The starting design is a nanobody modelled against a type II toxin-antitoxin system RelE/ParE family toxin from Pirellulaceae, where it sits on a mostly helical surface.

Target sequence: MNYRFHPEAESELHEAYDYYEAKREGLGGRFGEAFREALARVLQRPLAWGLLEAPYRLCRLKRFPYGILYEPREEEVIIVAVMHLHRGPGYWKDRVGPQ

Starting nanobody: QVQLQESGGGLVQAGGSLTLSCAVSGLTGPIHAMGWFRQAPGKEREFVAAIEVVLETTYYTDSVKGRFTISRDNAKNTVFLQMNSLKPEDTAVYYCAASLGSSLRRFTRPANVDYWGQGTQVTVSS

In silico complex, binder last:
């Protein structure tokens, strides 16, 4: 299964990595590992994870308060957000829709 | 401030191997991509290989795929390029490259690189 990032989601990934590495040397690497493992779960079974708001789904990272918000499509997965789970609901909706 | 130091270049016969290394020092922020470009005489600098730090995905230009391998030592902020089955057309100055910050750029274009090394000459004799 192929995937691609919304530009703002890719920025969020890097910002989260940078945040954890600044907290403690090596912690950004552990965040990266957790992200890759969650992404692998999404790509292996794109329809297995919780439906947040159709068609968008959320797959949570282990050990970090983040999730992969994505849209499964026929030939690819679109990563819409690398979402901190305590952010307000729907902040990502401006990235999608009729605009 | 940020310095990229290449090593490992030299003269090698066709079919031979070389390993390039690039050490990064003076970082004031995180690196999100590292890689290698090369420039042959009279040609533009072209992409060779890259590794994305968070996803750990690797990319190669078609002409080196299967022959070159990029890898990274996270503990030392060092990137390596293992070059096998070298051909005369691989002769070039090889530049280490890095991208910083939160901006997401396509690393394969020279205009999107934030930092360059000084370059190391690789010469492949026939």
């Amino acid at each position: 299964m192929n995937y691609r990032f919304h530009p703002e989601a890719e920025s969020e990934l890097h910002e989260a990595y940078d945040y954890y590495e600044a907290k403690r040397e090596g912690l950004g690497g552990r965040f990266g590992e957790a992200f890759r493992e969650a992404l692998a779960r999404v790509l292996q079974r794109p329809l297995a994870w919780g439906l947040l708001e159709a068609p968008y789904r959320l797959c949570r990272l282990k050990r970090f308060p983040y999730g992969i918000l994505y849209e499964p499509r026929e030939e690819e997965v679109i990563i819409v957000a690398v979402m901190h789970l305590h952010r307000g609901p729907g902040y990502w909706k401006d990235r999608v829709g009729p605009q | 401030q940020v310095q990229l130091q290449e090593s490992g270049g030299g003269l090698v016969q066709a079919g031979g191997s070389l390993t390039l290394s690039c050490a990064v020092s003076g970082l004031t922020g995180p690196i999100h991509a590292m890689g290698w470009f090369r420039q042959a005489p009279g040609k533009e600098r072209e992409f060779v290989a890259a590794i994305e730090v968070v996803l750990e995905t690797t990319y190669y230009t078609d002409s080196v795929k299967g022959r070159f391998t990029i890898s990274r030592d996270n503990a030392k902020n060092t990137v390596f390029l293992q070059m096998n089955s070298l051909k005369p057309e691989d002769t070039a100055v090889y530049y280490c490259a890095a991208s910083l910050g939160s901006s997401l750029r396509r690393f394969t274009r020279p205009a999107n690189v934030d930092y360059w090394g000084q370059g190391t000459q690789v010469t492949v004799s026939s």

Residues are numbered sequentially along each chain. The binder's CDR2 loop supplies most of the interface: Val53, Val54 and Leu55 cover a hydrophobic patch made of target Phe5, Leu13, Tyr17 and Phe35, while Glu52 and Glu56 reach target His14 and Arg36. CDR1 meets target His14 and Asp18, and CDR3 lies against target Glu10 and His14. All structures and binding effects here are computed, so they are plausible estimates and not measurements.

Each variant is made from the best design so far, called the template, and compared with it.

## Variant 1: Glu52Tyr

Binder Glu52 hydrogen-bonds to target His14. What happens with tyrosine in its place?

Prediction: The mutation is strongly disfavored by the calculation, and no reliable binding pose emerges. The ring may be too bulky to reproduce glutamate's hydrogen bond.

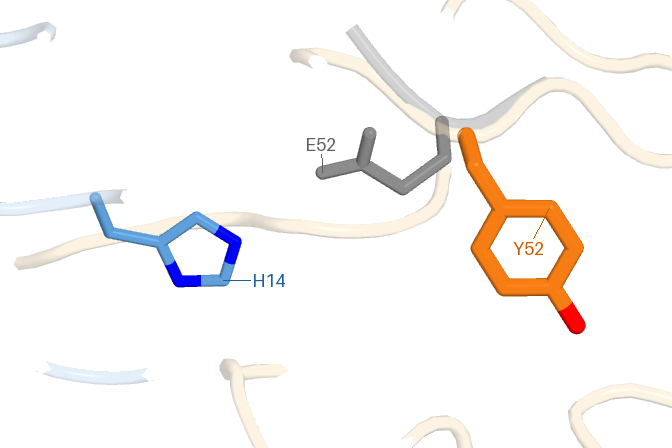
Glu52Tyr beside target His14, with the old side chain gray, the new one orange and target residues blue. Throughout, dashed lines are the polar contacts of just the one model drawn; the discussion ignores those that don't recur across predictions.

## Variant 2: Glu56Arg

Binder Glu56 lies against target Arg36 and forms a salt bridge with it. How does arginine fare here?

Prediction: Predicted binding is greatly reduced, and the nanobody's placement becomes uncertain. Repulsion between the two positive side chains is a likely cause.

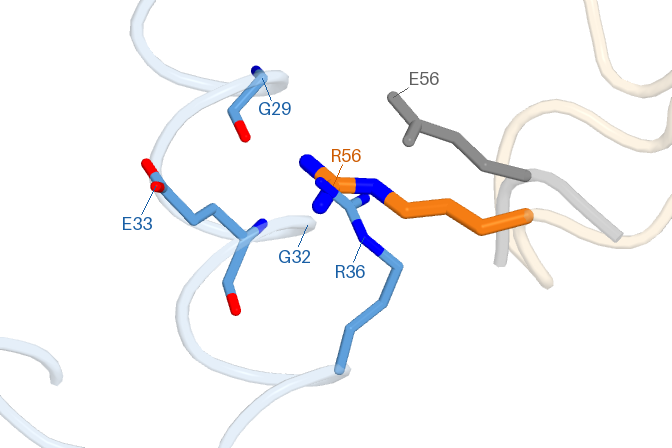
Glu56Arg laid onto the template's pose, near target Glu33 and Arg36.

## Variant 3: Val54Asn

Binder Val54 touches target Leu13 and Tyr17 and makes a backbone hydrogen bond to target Arg36. What does asparagine do?

Prediction: It is predicted to destabilize the complex severely, leaving no dependable pose. A polar amide probably suits these hydrophobic neighbors poorly.

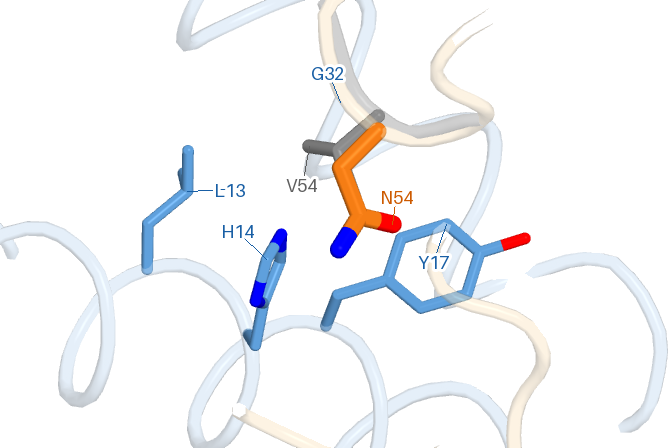
Val54Asn laid onto the template's pose, near target Leu13, His14 and Tyr17.

## Variant 4: Leu104Phe

In CDR3, binder Leu104 rests on target Glu10 and His14. What follows from a change to phenylalanine?

Prediction: Predicted binding is essentially unchanged, and the template is kept. Phe104 makes no lasting contact with the target, which suggests that packing here contributes little.

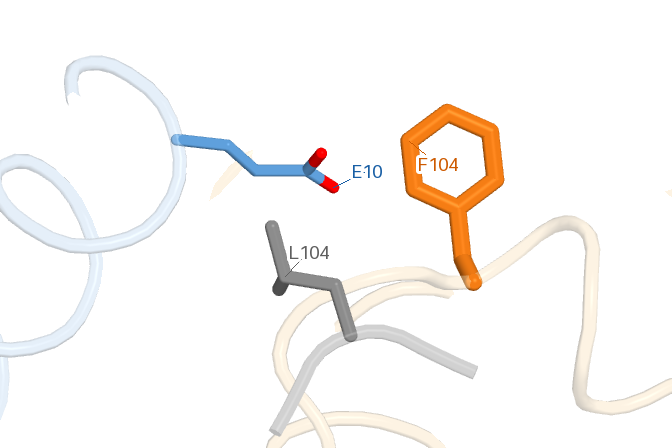
Leu104Phe near target Glu10, with the template laid onto the variant's pose.

## Variant 5: His32Asn

In CDR1, binder His32 leans on target His14 and hydrogen-bonds to target Asp18. How does asparagine compare?

Prediction: The calculation heavily disfavors it and finds no convincing pose. Asparagine can form hydrogen bonds, but may be too short to engage both partners.

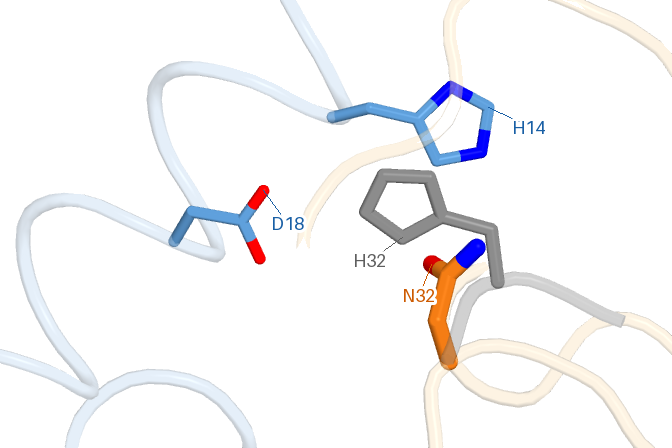
His32Asn beside target His14 and Asp18.

## Variant 6: Glu56Pro

What if binder Glu56, the salt-bridge partner of target Arg36, becomes proline?

Prediction: This mutation is predicted to be very harmful. The nanobody cannot be placed with confidence, perhaps because proline constrains the loop's backbone and cannot extend along Arg36.

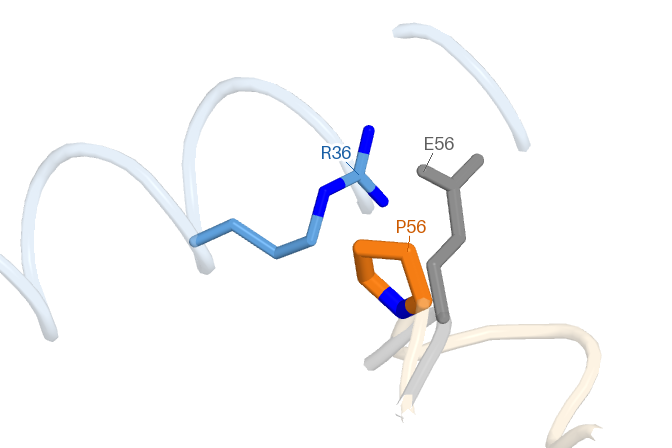
Glu56Pro laid onto the template's pose, beside target Arg36.

## Variant 7: Leu55Phe

Binder Leu55 nestles among target Phe5, Leu13 and Phe35. What is the effect of phenylalanine there?

Prediction: Predicted binding falls sharply, with no well-defined pose. The side chain is still hydrophobic, so its larger, flatter shape is the likely problem.

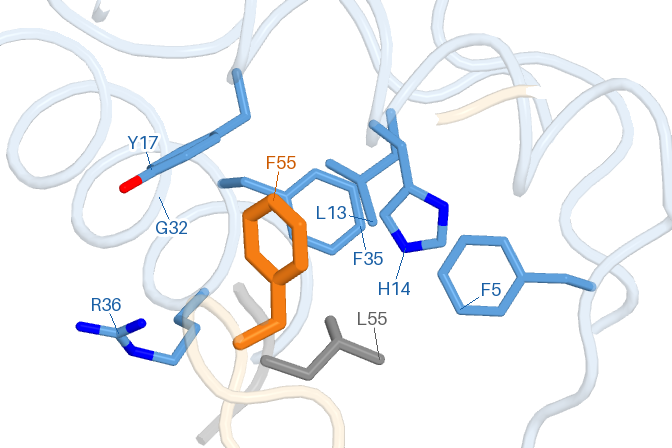
Leu55Phe among target residues including Phe5, Leu13 and Phe35.

## Variant 8: Val54Tyr

Binder Val54 sits against target Leu13 and Tyr17. How does the complex respond to tyrosine?

Prediction: The variant is strongly disfavored by the calculation and has no trustworthy pose. A large ring probably cannot fit where valine approaches the target so closely.

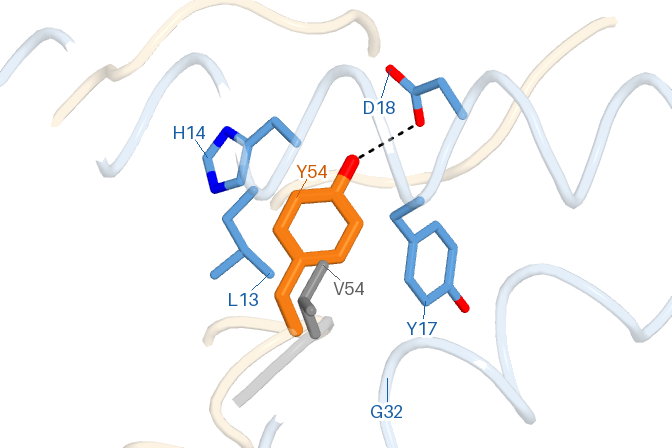
Val54Tyr near target Leu13, His14 and Tyr17.

## Variant 9: Pro30Gly

In CDR1, binder Pro30 rests against target Asp18. What comes of replacing it with glycine?

Prediction: Predicted binding is improved, and this variant becomes the template. Gly30 only grazes Asp18, but binder Ser102 in CDR3 now lies against target His14. A more flexible CDR1 may let the loops settle better.

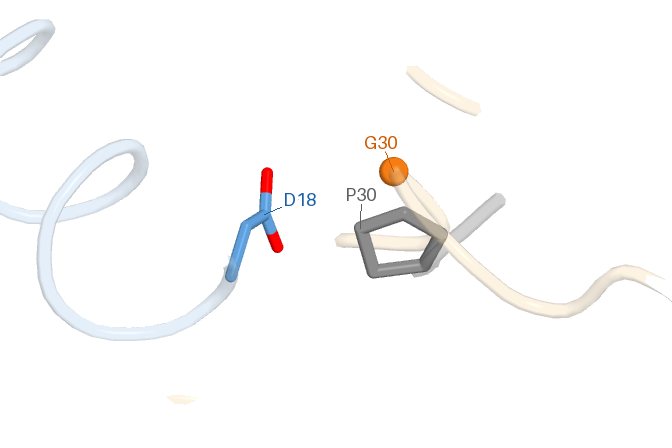
Pro30Gly beside target Asp18.

## Variant 10: Val54Asp

In the new template, binder Val54 touches target Leu13, His14 and Tyr17 and keeps its backbone hydrogen bond to Arg36. How does aspartate fare?

Prediction: A large destabilization is predicted, and no clear pose is found. Burying a charge against this largely hydrophobic surface is probably costly.

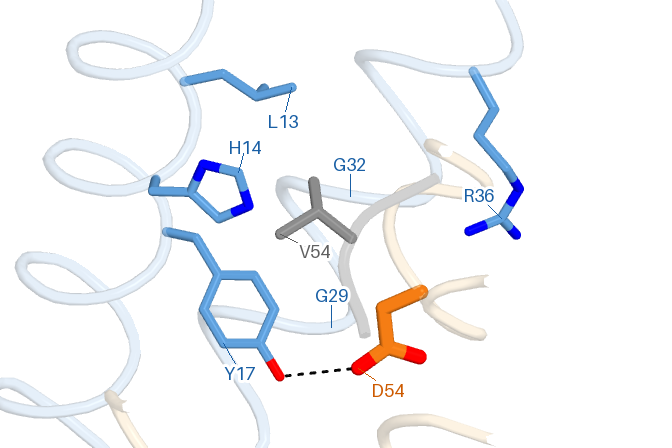
Val54Asp near target Leu13, His14, Tyr17 and Arg36.

## Variant 11: Glu56Thr

Binder Glu56 still meets target Arg36 through both packing and charge. What does threonine do here?

Prediction: Predicted binding is much reduced. Thr56 hardly reaches Arg36, and the nanobody shifts: binder His32 loses its packing against target Asp18, and framework Arg72 loses a hydrogen bond to target Tyr17. Threonine may be too short to support this part of the interface.

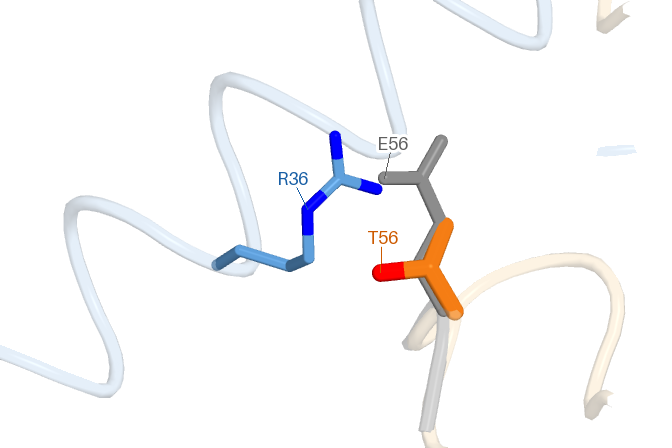
Glu56Thr beside target Arg36.

## Variant 12: Val54Tyr

With Gly30 in the template, what happens when tyrosine replaces binder Val54 against target Leu13, His14 and Tyr17?

Prediction: It is again predicted to be very harmful, with the pose unresolved. The change in CDR1 apparently makes no extra room here.

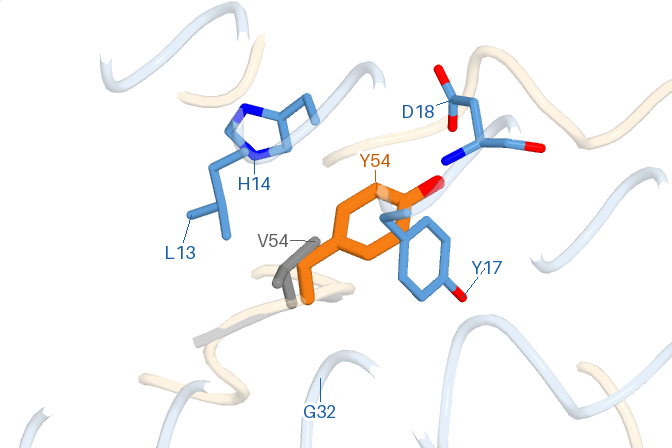
Val54Tyr laid onto the template's pose, near target Leu13, His14 and Tyr17.

## Variant 13: His32Asn

Binder His32 now lies against both target His14 and Asp18, hydrogen-bonding to the latter. How does asparagine do in this setting?

Prediction: The calculation disfavors it by a wide margin. Asn32 touches His14 and hydrogen-bonds to it but lets go of Asp18, suggesting that spanning both residues matters.

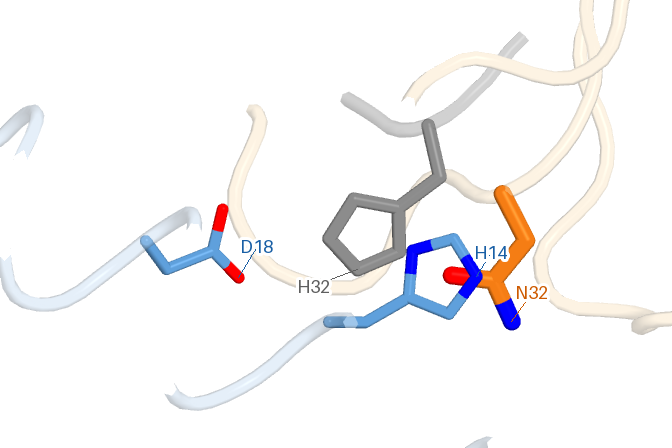
His32Asn with target His14 and Asp18.

## Variant 14: Leu55Trp

What results when binder Leu55, in contact with target Phe5, Leu13 and Phe35, becomes tryptophan?

Prediction: The mutation is predicted to destabilize the complex greatly, and no credible pose remains. As with phenylalanine, the ring is probably too big for a space that suits leucine.

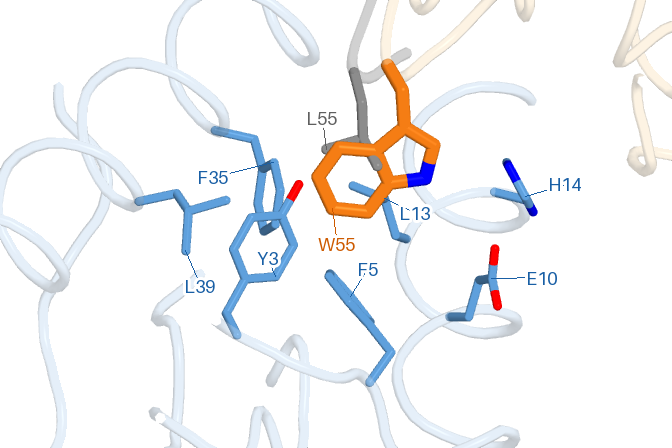
Leu55Trp among target residues including Phe5, Leu13, Phe35 and Leu39.

## Variant 15: Gly29Arg

Binder Gly29, in CDR1, has no consistent contact with the target. What does arginine change?

Prediction: Arginine is favored by the calculation and joins Gly30 in the template. It lies against target Asp18 and hydrogen-bonds to that residue's backbone. The added contact probably explains the gain, perhaps aided by the acidic surroundings.

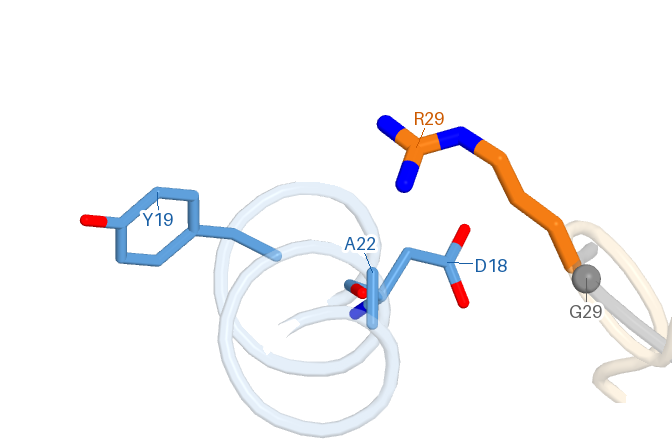
Gly29Arg near target Asp18, Tyr19 and Ala22.

## Variant 16: Glu56Leu

Binder Glu56 retains its packing and salt bridge with target Arg36. How does leucine compare?

Prediction: The mutation is predicted to be helpful and is carried into the template. Leu56 lies against Arg36 with no salt bridge. Nonpolar contact along the arginine side chain thus seems able to replace charge pairing, and leucine may have the reach that threonine and proline lack.

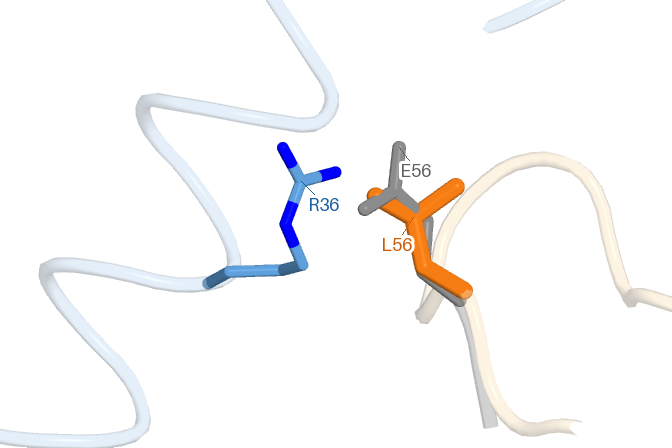
Glu56Leu beside target Arg36.

## Variant 17: Arg29Tyr

In the current template, binder Arg29 rests on target Asp18. What happens with tyrosine instead?

Prediction: Predicted binding drops steeply, and the pose becomes unreliable. Since glycine is tolerated here, a lost contact alone seems insufficient to explain this, and the rigid ring may crowd the target.

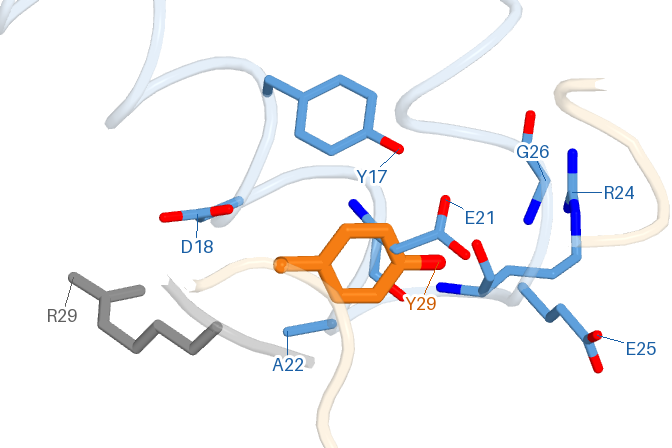
Arg29Tyr laid onto the template's pose, near target Tyr17, Asp18 and Glu21.

## The final design and what the target favors

The best design is variant 16, which carries Gly29Arg, Pro30Gly and Glu56Leu. Its predicted binding is greatly improved over the start, and its interface is modelled with confidence.

Final sequence: QVQLQESGGGLVQAGGSLTLSCAVSGLTRGIHAMGWFRQAPGKEREFVAAIEVVLLTTYYTDSVKGRFTISRDNAKNTVFLQMNSLKPEDTAVYYCAASLGSSLRRFTRPANVDYWGQGTQVTVSS

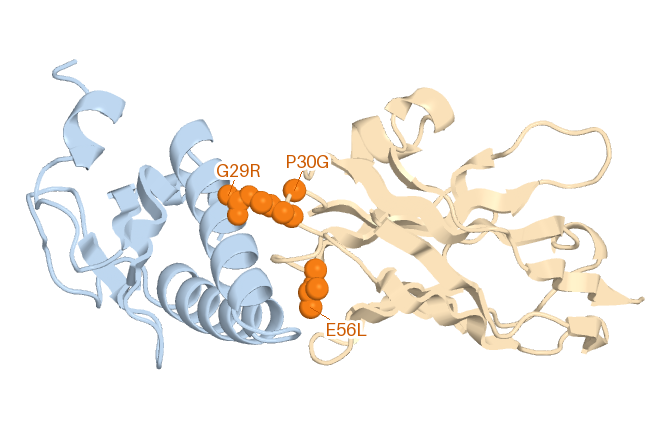
The final complex, with the target pale blue, the binder pale orange and side chains that differ from the start as orange spheres.

The predictions favor compact aliphatic side chains on the target's hydrophobic patch: valine at binder position 54 against target Leu13, His14 and Tyr17, and leucine at 55 against target Phe5, Leu13 and Phe35. Aromatic rings at either position are disfavored, as are asparagine and aspartate at 54. Binder position 56 does best with a side chain that can lie along target Arg36. Leucine is preferred to glutamate there, while arginine, proline and threonine are strongly disfavored.

Around target His14 and Asp18, the calculation favors keeping the hydrogen bonds of binder Glu52 and His32, with flexible glycine at 30 and arginine at 29. It argues against tyrosine at 29 or 52 and asparagine at 32, whereas position 104 appears to matter little.

Other binder residues complete the modelled interface, though no variant tests them: Val53 and Arg72 meet target Tyr17, Asn74 touches target Gly29, Asn77 hydrogen-bonds to target Glu21, and Ser102 engages target Glu10 and His14.